# Designing an antibody against an anti-sigma factor antagonist

Target, an anti-sigma factor antagonist from an Anaerolineaceae bacterium: MEIRTEIMKRTVLVTVSGEVNSATAPELDQLLREQIAAGHKNLVVNLQDVSFMSSAGLQALIGAQMKVRRMVPPGNVVLSEVPPRLKETFELVGFHHVFTLYDSNLEAVGSF

Starting antibody Fv, numbered sequentially along each chain: VH: EVQLVESGGGLVQPGGSLRLSCAASGFTYNVGGMHWVRQAPGKGLEWVASIILSILYTSYADSVKGRFTISADTSKNTAYLQMNSLRAEDTAVYYCARLVIGDSGPIGLLYWGQGTLVTVSS VL: DIQMTQSPSSLSASVGDRVTITCRASQSISNLLAWYQQKPGKAPKLLIYSADILLSGVPSRFSGSRSGTDFTLTISSLQPEDFATYYCQQAKRQIATFGQGTKVEIK

Predicted structure:
């Protein structure tokens, strides 16, 4: 698993690649926590190259969303370029009720 | 150690109410769903309701919509099923079960409780 | 709503027999199907997920397969402990739908 971050005005684009499993999810969780602690509350998480996401990875995304929603004024986490296989998992765990999904990074960053 | 323990079953008259509890322990993450599945005597498994614990999102079978309410207290790691306007056909063993998402994708209802009997009879 | 049609409703078999149980989904669920075993007075037990992946600890005589919306549970050589009721369940939606069940009885 690899993670890249890019800061665009008041938005952070977090690009995740590979498998997000019980062994790798803590790195994603820590990176998201660090971005929020640094004051970033408008996050785009790109999942185009994510092959699998376990409960630990799903919890990291939910945790980040809950944190930014508690900030003043509230932030938001949106997801971009989610692959079809991963969308199946998201539908099962209700992520389509919690996150807005965008087809592109441009649309996702533009939502802020 | 993962455990699910149902409680709150019993005998109730038609039109009555009953509240079931499902206490969970040994789980690290709340992104999976908690499901209620019932089984009438001599019958198959029927899904009743689910709640996605991490977001408190609920879903119901058509047979119970408007009568049953699923909820959770995440601080107690416990799900509840409030059953109102009970009918004889609601007589069943009620199981709680936990959806697990593994490292390679969804696994399914991996953990089940022992069941609690609800009898709706005059 | 996704309906799961399971057949047969019951079957009789002897120890050592090959047993096949079929489940059909009313629409595509990709490979998101689970198989459960239930013995009298007990909760269901997960055997197979993702159509063909055996849960750890499940004997290798159990196998699953998929052809389109048709799914099959096979027990290659029935053992005395395998006499039980089997259920399929679609795992695509939050609304979990079970098949009607197949009771496997001793002949």
């Amino acid at each position: 698993m690899e993670i890249r971050t890019e800061i665009m005005k008041r938005t952070v684009l977090v690009t995740v690649s590979g498998e997000v499993n019980s062994a790798t999810a803590p790195e994603l969780d820590q990176l998201l926590r660090e971005q929020i602690a640094a004051g970033h509350k408008n996050l785009v998480v790109n999942l185009q190259d994510v092959s699998f996401m376990s409960s630990a990875g799903l919890q990291a995304l939910i945790g980040a969303q809950m944190k930014v929603r508690r900030m003043v004024p509230p932030g938001n986490v949106v997801l971009s370029e989610v692959p079809p296989r991963l969308k199946e998992t998201f539908e099962l765990v209700g992520f389509h009720h919690v996150f807005t999904l965008y087809d592109s990074n441009l649309e996702a960053v533009g939502s802020f | 150690e993962v455990q699910l323990v149902e409680s709150g079953g019993g005998l109730v008259q038609p039109g009555g109410s009953l509240r079931l509890s499902c206490a969970a322990s040994g789980f690290t993450y709340n992104v999976g769903g908690m499901h209620w599945v019932r089984q009438a005597p001599g019958k198959g498994l029927e899904w009743v309701a689910s709640i996605i614990l991490s977001i408190l999102y609920t879903s119901y079978a058509d047979s119970v919509k408007g009568r049953f309410t699923i909820s959770a207290d995440t601080s107690k790691n416990t799900a509840y099923l409030q059953m109102n306007s009970l009918r004889a056909e609601d007589t069943a063993v009620y199981y709680c079960a936990r959806l697990v998402i593994g490292d390679s994708g969804p696994i399914g209802l991996l953990y089940w409780g022992q069941g609690t009997l609800v009898t709706v009879s005059s | 709503d996704i309906q799961m049609t399971q057949s047969p409703s019951s079957l009789s078999a002897s120890v050592g027999d090959r047993v096949t149980i079929t489940c059909r989904a009313s629409q595509s669920i990709s490979n998101l199907l689970a198989w459960y075993q239930q013995k009298p007075g007990k909760a269901p037990k997960l055997l197979i997920y993702s159509a063909d992946i055996l849960l750890s600890g499940v004997p290798s005589r159990f196998s699953g397969s998929r052809s389109g919306t048709d799914f099959t549970l096979t027990i290659s050589s029935l053992q005395p402990e395998d006499f039980a009721t089997y259920y399929c369940q679609q795992a695509k939606r939050q609304i979990a739908t079970f098949g009607q069940g197949t009771k496997v009885e001793i002949k």

Every structure and binding outcome here comes from computation, not measurement.

## Heavy-chain serine 104 to arginine

Q: Ser104, in CDR-H3, only grazes target Phe52. Is arginine likely to strengthen binding?

A: Yes, binding is predicted to improve, and this mutant becomes the parent sequence. Arg104 rests against Phe52 and forms a salt bridge with target Glu19. Either contact could account for the gain.

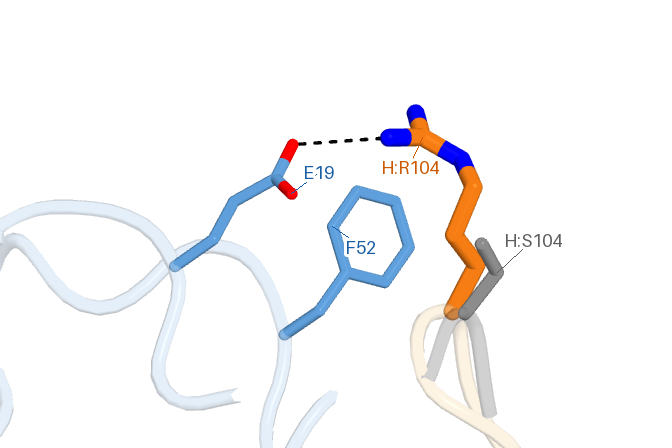
Heavy-chain serine 104 (gray) to arginine (orange), with target Glu19 and Phe52 (blue). Throughout, dashed lines are the polar contacts of just the one model drawn; only those that persist from model to model count as bonds in the text.

## Heavy-chain arginine 104 to tyrosine

Q: Arg104 engages target Glu19 and Phe52. Would tyrosine make the antibody stick better?

A: No, predicted binding stays roughly level, so arginine remains. Tyr104 keeps the Phe52 contact without the salt bridge, suggesting that an aromatic ring can compensate for the missing charge pair.

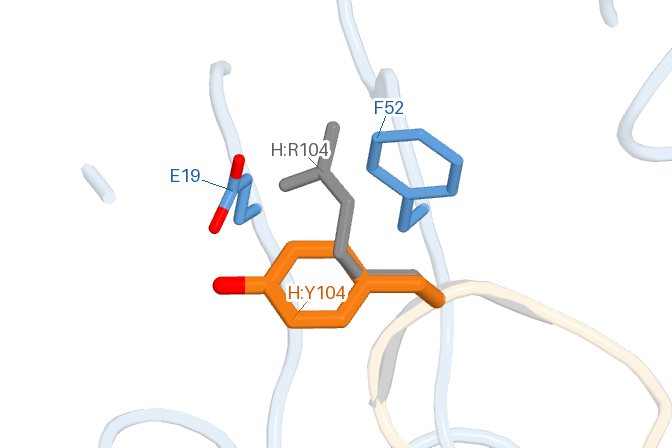
Heavy-chain arginine 104 to tyrosine, with target Glu19 and Phe52.

## Heavy-chain arginine 104 to glutamate

Q: Arg104 pairs with target Glu19 while lying against Phe52. Does a glutamate mutant retain, exceed or fall short of the parent sequence's binding?

A: It is predicted to fall short and is dropped. Glu104 still touches Phe52. Since tyrosine lost the salt bridge harmlessly, the likelier problem is a negative charge near Glu19.

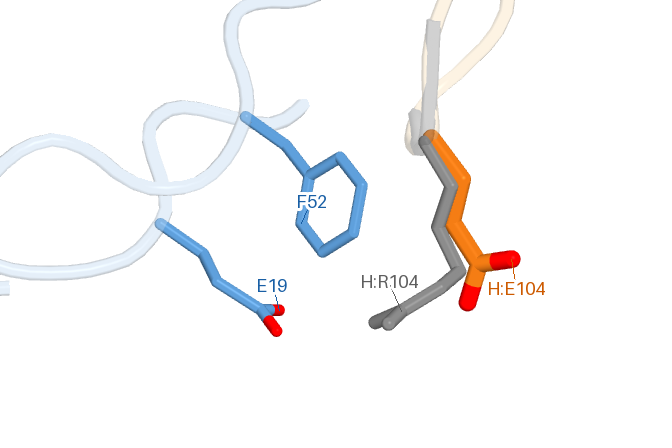
Heavy-chain arginine 104 to glutamate, with target Glu19 and Phe52.

## Heavy-chain serine 54 to arginine

Q: Ser54, in CDR-H2, brushes target Gln59 and Ile62. Is the arginine mutant worth pursuing?

A: No, it is expected to bind worse, so serine stays. Arg54 reaches Ile62 but finds no acidic partner. Its charge may be poorly accommodated beside this nonpolar residue.

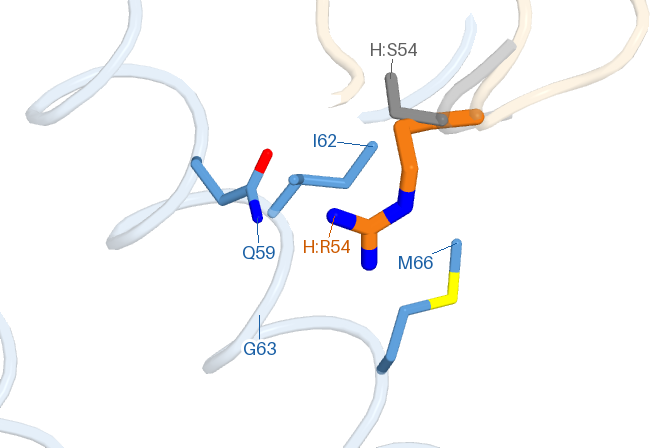
Heavy-chain serine 54 to arginine, with target Gln59, Ile62, Gly63 and Met66.

## Heavy-chain isoleucine 55 to tyrosine and tyrosine 57 to aspartate, light-chain serine 30 to phenylalanine

Q: Heavy-chain Ile55 lies against target Gly94 and Val98, and Tyr57 touches and hydrogen-bonds to target His97. Light-chain Ser30 skims target Glu88. Are these three swaps likely to strengthen binding?

A: No, they are predicted to weaken it greatly, and none is kept. Tyr55 meets His97 and Val98, Asp57 preserves both interactions with His97, and Phe30 leans on Glu88. These contacts don't explain the drop, and no single swap can be blamed.

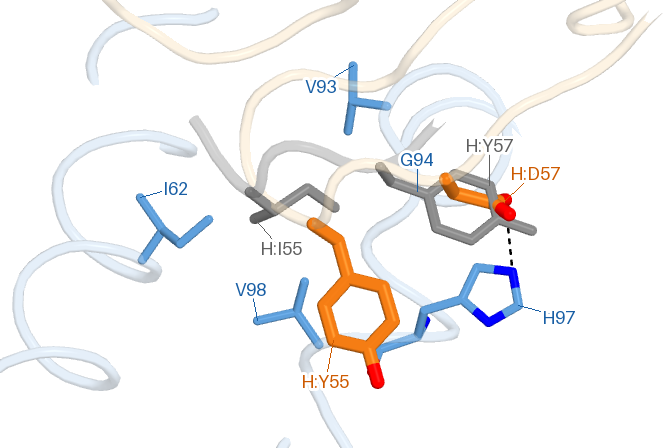
Heavy-chain isoleucine 55 to tyrosine and tyrosine 57 to aspartate, with target Gly94, His97 and Val98.

## Heavy-chain leucine 99 to threonine

Q: Leu99, in CDR-H3, sits against target Leu92. Would threonine give a better grip?

A: No, modelled binding worsens, so leucine stays. Thr99 makes no lasting target contact, probably because it is too short and polar to cover Leu92. Heavy-chain Tyr57 also loses its hydrogen bond to target His97, which heavy-chain Ile55 now touches.

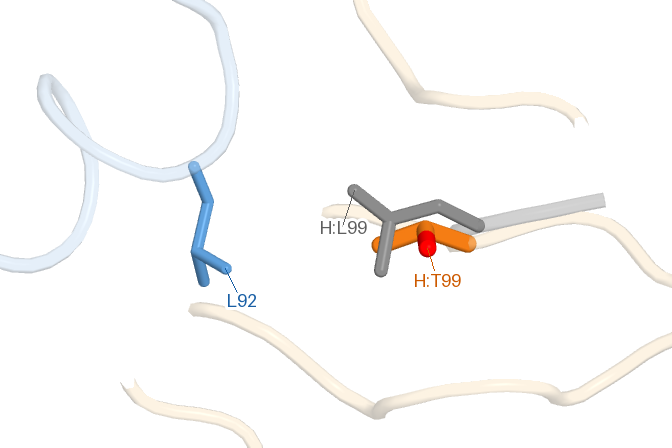
Heavy-chain leucine 99 to threonine, with target Leu92.

## Heavy-chain leucine 99 to methionine

Q: With methionine replacing Leu99 against target Leu92, does binding rise, hold or fall?

A: It is predicted to hold, and the parent sequence is unchanged. Met99 maintains the Leu92 contact, suggesting that nonpolar reach matters more here than exact shape.

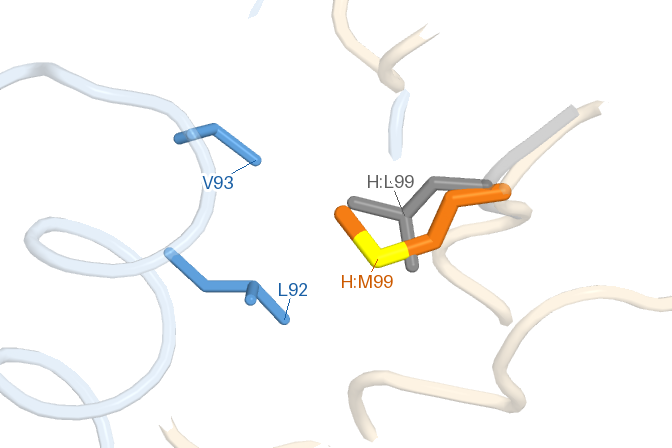
Heavy-chain leucine 99 to methionine, with target Leu92 and Val93.

## Heavy-chain serine 54 to tyrosine

Q: Ser54 makes only glancing contact with target Gln59 and Ile62. Is the tyrosine mutant worth pursuing?

A: Yes, it is expected to bind better and becomes the parent sequence. Tyr54 nestles against target Ile62, Phe95 and Val98 and hydrogen-bonds to the backbone of Val93 and Gly94. A neutral ring with a polar tip seems to suit this patch, where arginine's length did not help.

Heavy-chain Ile55 gains contact with target His97, while Tyr57 loses its hydrogen bond there, so that bond appears dispensable.

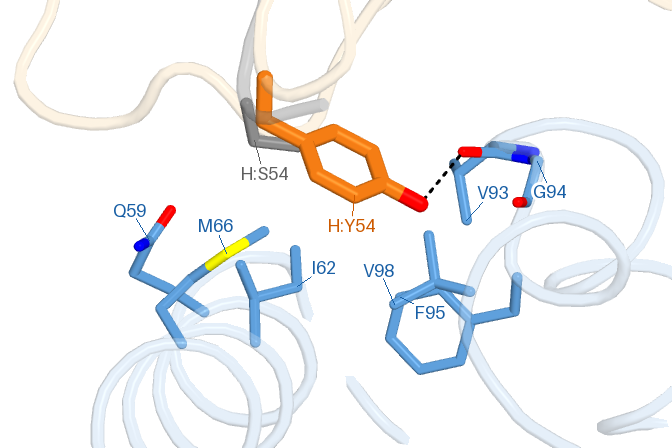
Heavy-chain serine 54 to tyrosine, with target Ile62, Val93, Gly94, Phe95 and Val98.

## Light-chain lysine 92 to tyrosine

Q: Lys92, in CDR-L3, hardly reaches target Glu88 and Leu92. Is tyrosine likely to strengthen binding?

A: No, it is predicted to be neutral, so lysine remains. Tyr92 settles against Glu88, but a ring meeting this charged side chain apparently adds little.

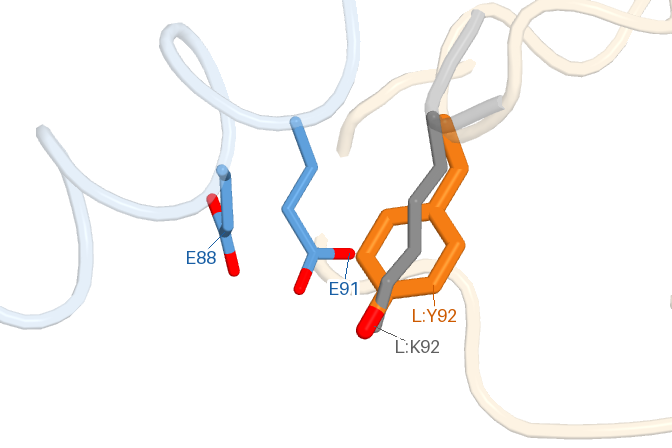
Light-chain lysine 92 to tyrosine, with target Glu88 and Glu91.

## Heavy-chain tyrosine 29 to leucine, tyrosine 54 to threonine and leucine 99 to aspartate

Q: Tyr29, in CDR-H1, covers target Ser55, Ala56 and Gln59. Tyr54 occupies the target patch around Ile62 and Phe95, and Leu99 meets target Leu92. Would swapping all three tighten the hold?

A: No, computed binding is far worse, and the mutant is discarded. It has no reliable placement on the target, so its contacts are unknown. Losing two rings and placing a charge near Leu92 could each contribute.

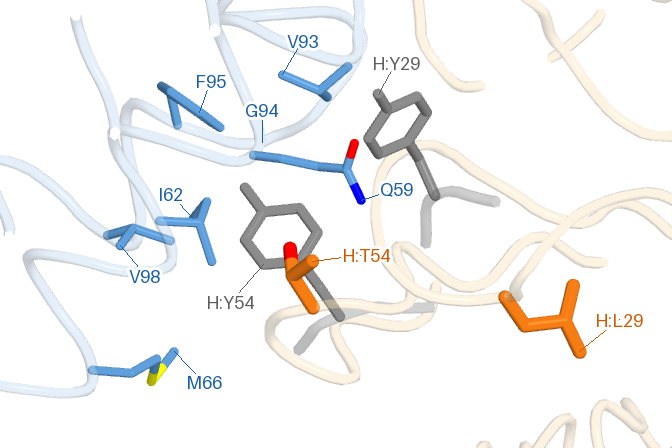
Heavy-chain tyrosine 54 to threonine and tyrosine 29 to leucine, with target Gln59, Ile62, Phe95 and Val98.

## Heavy-chain proline 106 to leucine

Q: Pro106, in CDR-H3, rests on target Thr89 and Leu92. Does the leucine mutant match, exceed or trail the parent sequence?

A: It is predicted to trail by a wide margin, so proline stays. Leu106 keeps Leu92 but loses Thr89. Elsewhere in the heavy chain, Tyr29 loses target Ser55, Arg104 loses target Phe52, and Tyr54 loses its hydrogen bond to target Gly94, although Asp103 gains contact with target Ser22. Such scattered changes suggest that proline's rigid ring shapes the loop and helps seat the antibody.

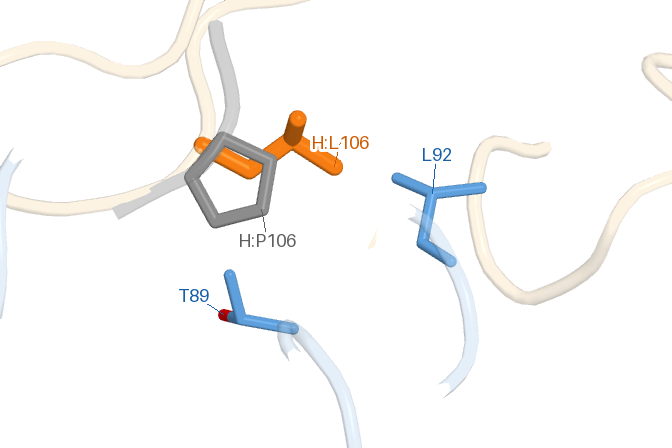
Heavy-chain proline 106 to leucine, with target Thr89 and Leu92.

## Heavy-chain aspartate 103 to arginine

Q: Asp103, in CDR-H3, touches target Asn21 and hydrogen-bonds to the backbone of Ser22. Is the arginine mutant worth pursuing?

A: No, it is expected to bind much worse and is set aside. Its position on the target is too uncertain to assign contacts. Aspartate can accept a hydrogen bond from a backbone NH, a role that arginine's longer, positive side chain probably cannot fill.

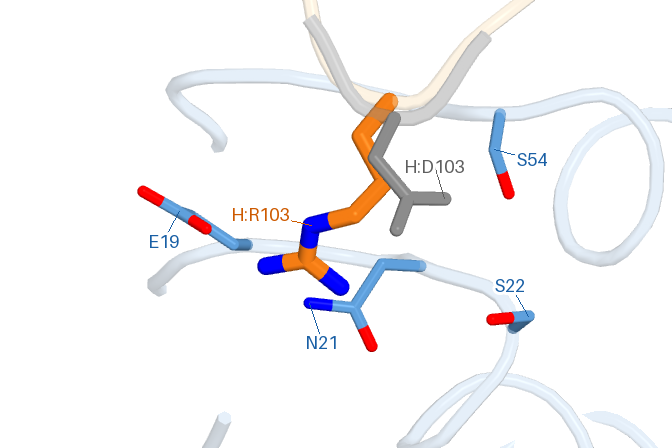
Heavy-chain aspartate 103 to arginine, laid onto the earlier design's pose, with target Glu19, Asn21, Ser22 and Ser54.

## Light-chain isoleucine 29 to serine, leucine 32 to phenylalanine and alanine 91 to leucine

Q: In CDR-L1, Ile29 has no consistent target contact and Leu32 meets target Glu88. In CDR-L3, Ala91 just grazes target Leu92. Are these swaps likely to strengthen binding?

A: Yes, predicted binding improves, and all three enter the parent sequence. Ser29 stays clear of the target, Phe32 spans target Glu88, Thr89 and Leu92, and Leu91 presses against Leu92. Light-chain Gln94 also gains hydrogen bonds to the backbone of target Glu91 and Leu92. Fuller burial of Leu92 is a plausible reason, though no swap was tested alone.

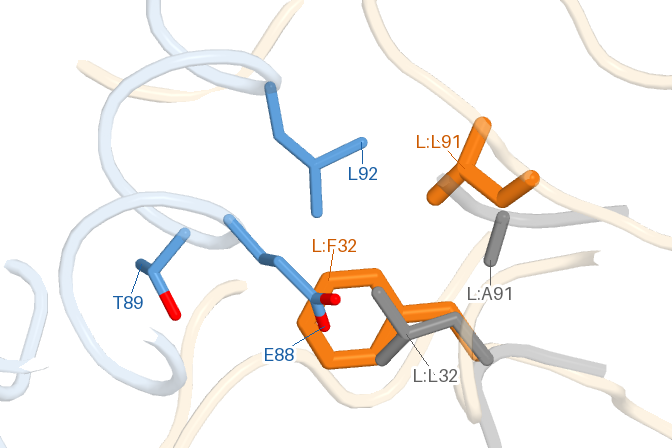
Light-chain leucine 32 to phenylalanine and alanine 91 to leucine, with target Glu88, Thr89 and Leu92.

## Heavy-chain tyrosine 54 to asparagine

Q: Tyr54 contacts target Ile62, Val93, Phe95 and Val98 and hydrogen-bonds to the backbone of Val93 and Gly94. Would asparagine make the antibody stick better?

A: No, modelled binding weakens, so tyrosine stays. Asn54 touches Ile62 and hydrogen-bonds to target Gln59, but gives up the other contacts. Heavy-chain Ile55 gains contact with target Gly94 and Ile101 a backbone hydrogen bond with target Ser55, while light-chain Gln94 loses its bond to target Leu92. The new contacts apparently cannot replace the ring and its hydroxyl.

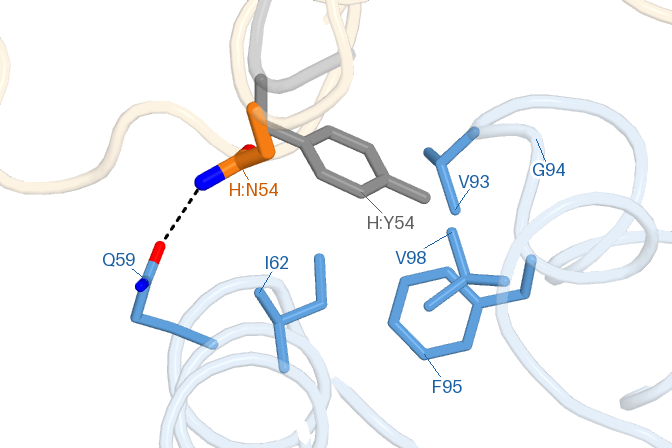
Heavy-chain tyrosine 54 to asparagine, with target Gln59, Ile62, Val93, Gly94, Phe95 and Val98.

## The final design and what the target wants

The best design carries heavy-chain Arg104 and Tyr54 with light-chain Ser29, Phe32 and Leu91. It has a confidently modelled interface and is predicted to bind far better than the starting antibody.

Final sequence: VH: EVQLVESGGGLVQPGGSLRLSCAASGFTYNVGGMHWVRQAPGKGLEWVASIILYILYTSYADSVKGRFTISADTSKNTAYLQMNSLRAEDTAVYYCARLVIGDRGPIGLLYWGQGTLVTVSS VL: DIQMTQSPSSLSASVGDRVTITCRASQSSSNFLAWYQQKPGKAPKLLIYSADILLSGVPSRFSGSRSGTDFTLTISSLQPEDFATYYCQQLKRQIATFGQGTKVEIK

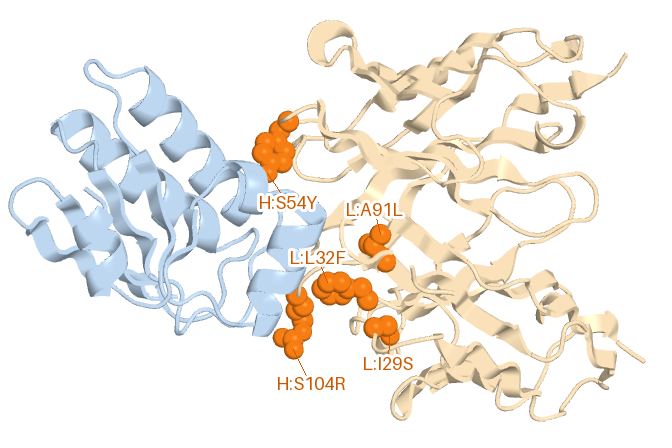
The final complex, with the target pale blue, the antibody pale orange and the changed side chains as orange spheres.

The predictions favor covering the target's nonpolar surface with well-fitted side chains. Tyrosine at heavy-chain 54 does best against target Ile62, Val93, Phe95 and Val98, where it also reaches the backbone. Target Leu92 suits nonpolar neighbors: heavy-chain Pro106 and, as a set, light-chain Phe32 and Leu91. Leucine or methionine serves at heavy-chain 99, although that contact is not evident in the final model.

At the target loops, the predictions favor heavy-chain Asp103 beside Asn21 and Ser22, and arginine or tyrosine at heavy-chain 104 beside Phe52. Heavy-chain Tyr29, Val31 and Ile101 cover the target helix around Ser55, heavy-chain Ile55 and Tyr57 meet target His97, and light-chain Arg93 pairs with target Glu91, but none was swapped alone.

In the heavy chain, the predictions argue against glutamate at 104, arginine or asparagine at 54, threonine at 99, and especially arginine at 103 or leucine in place of Pro106.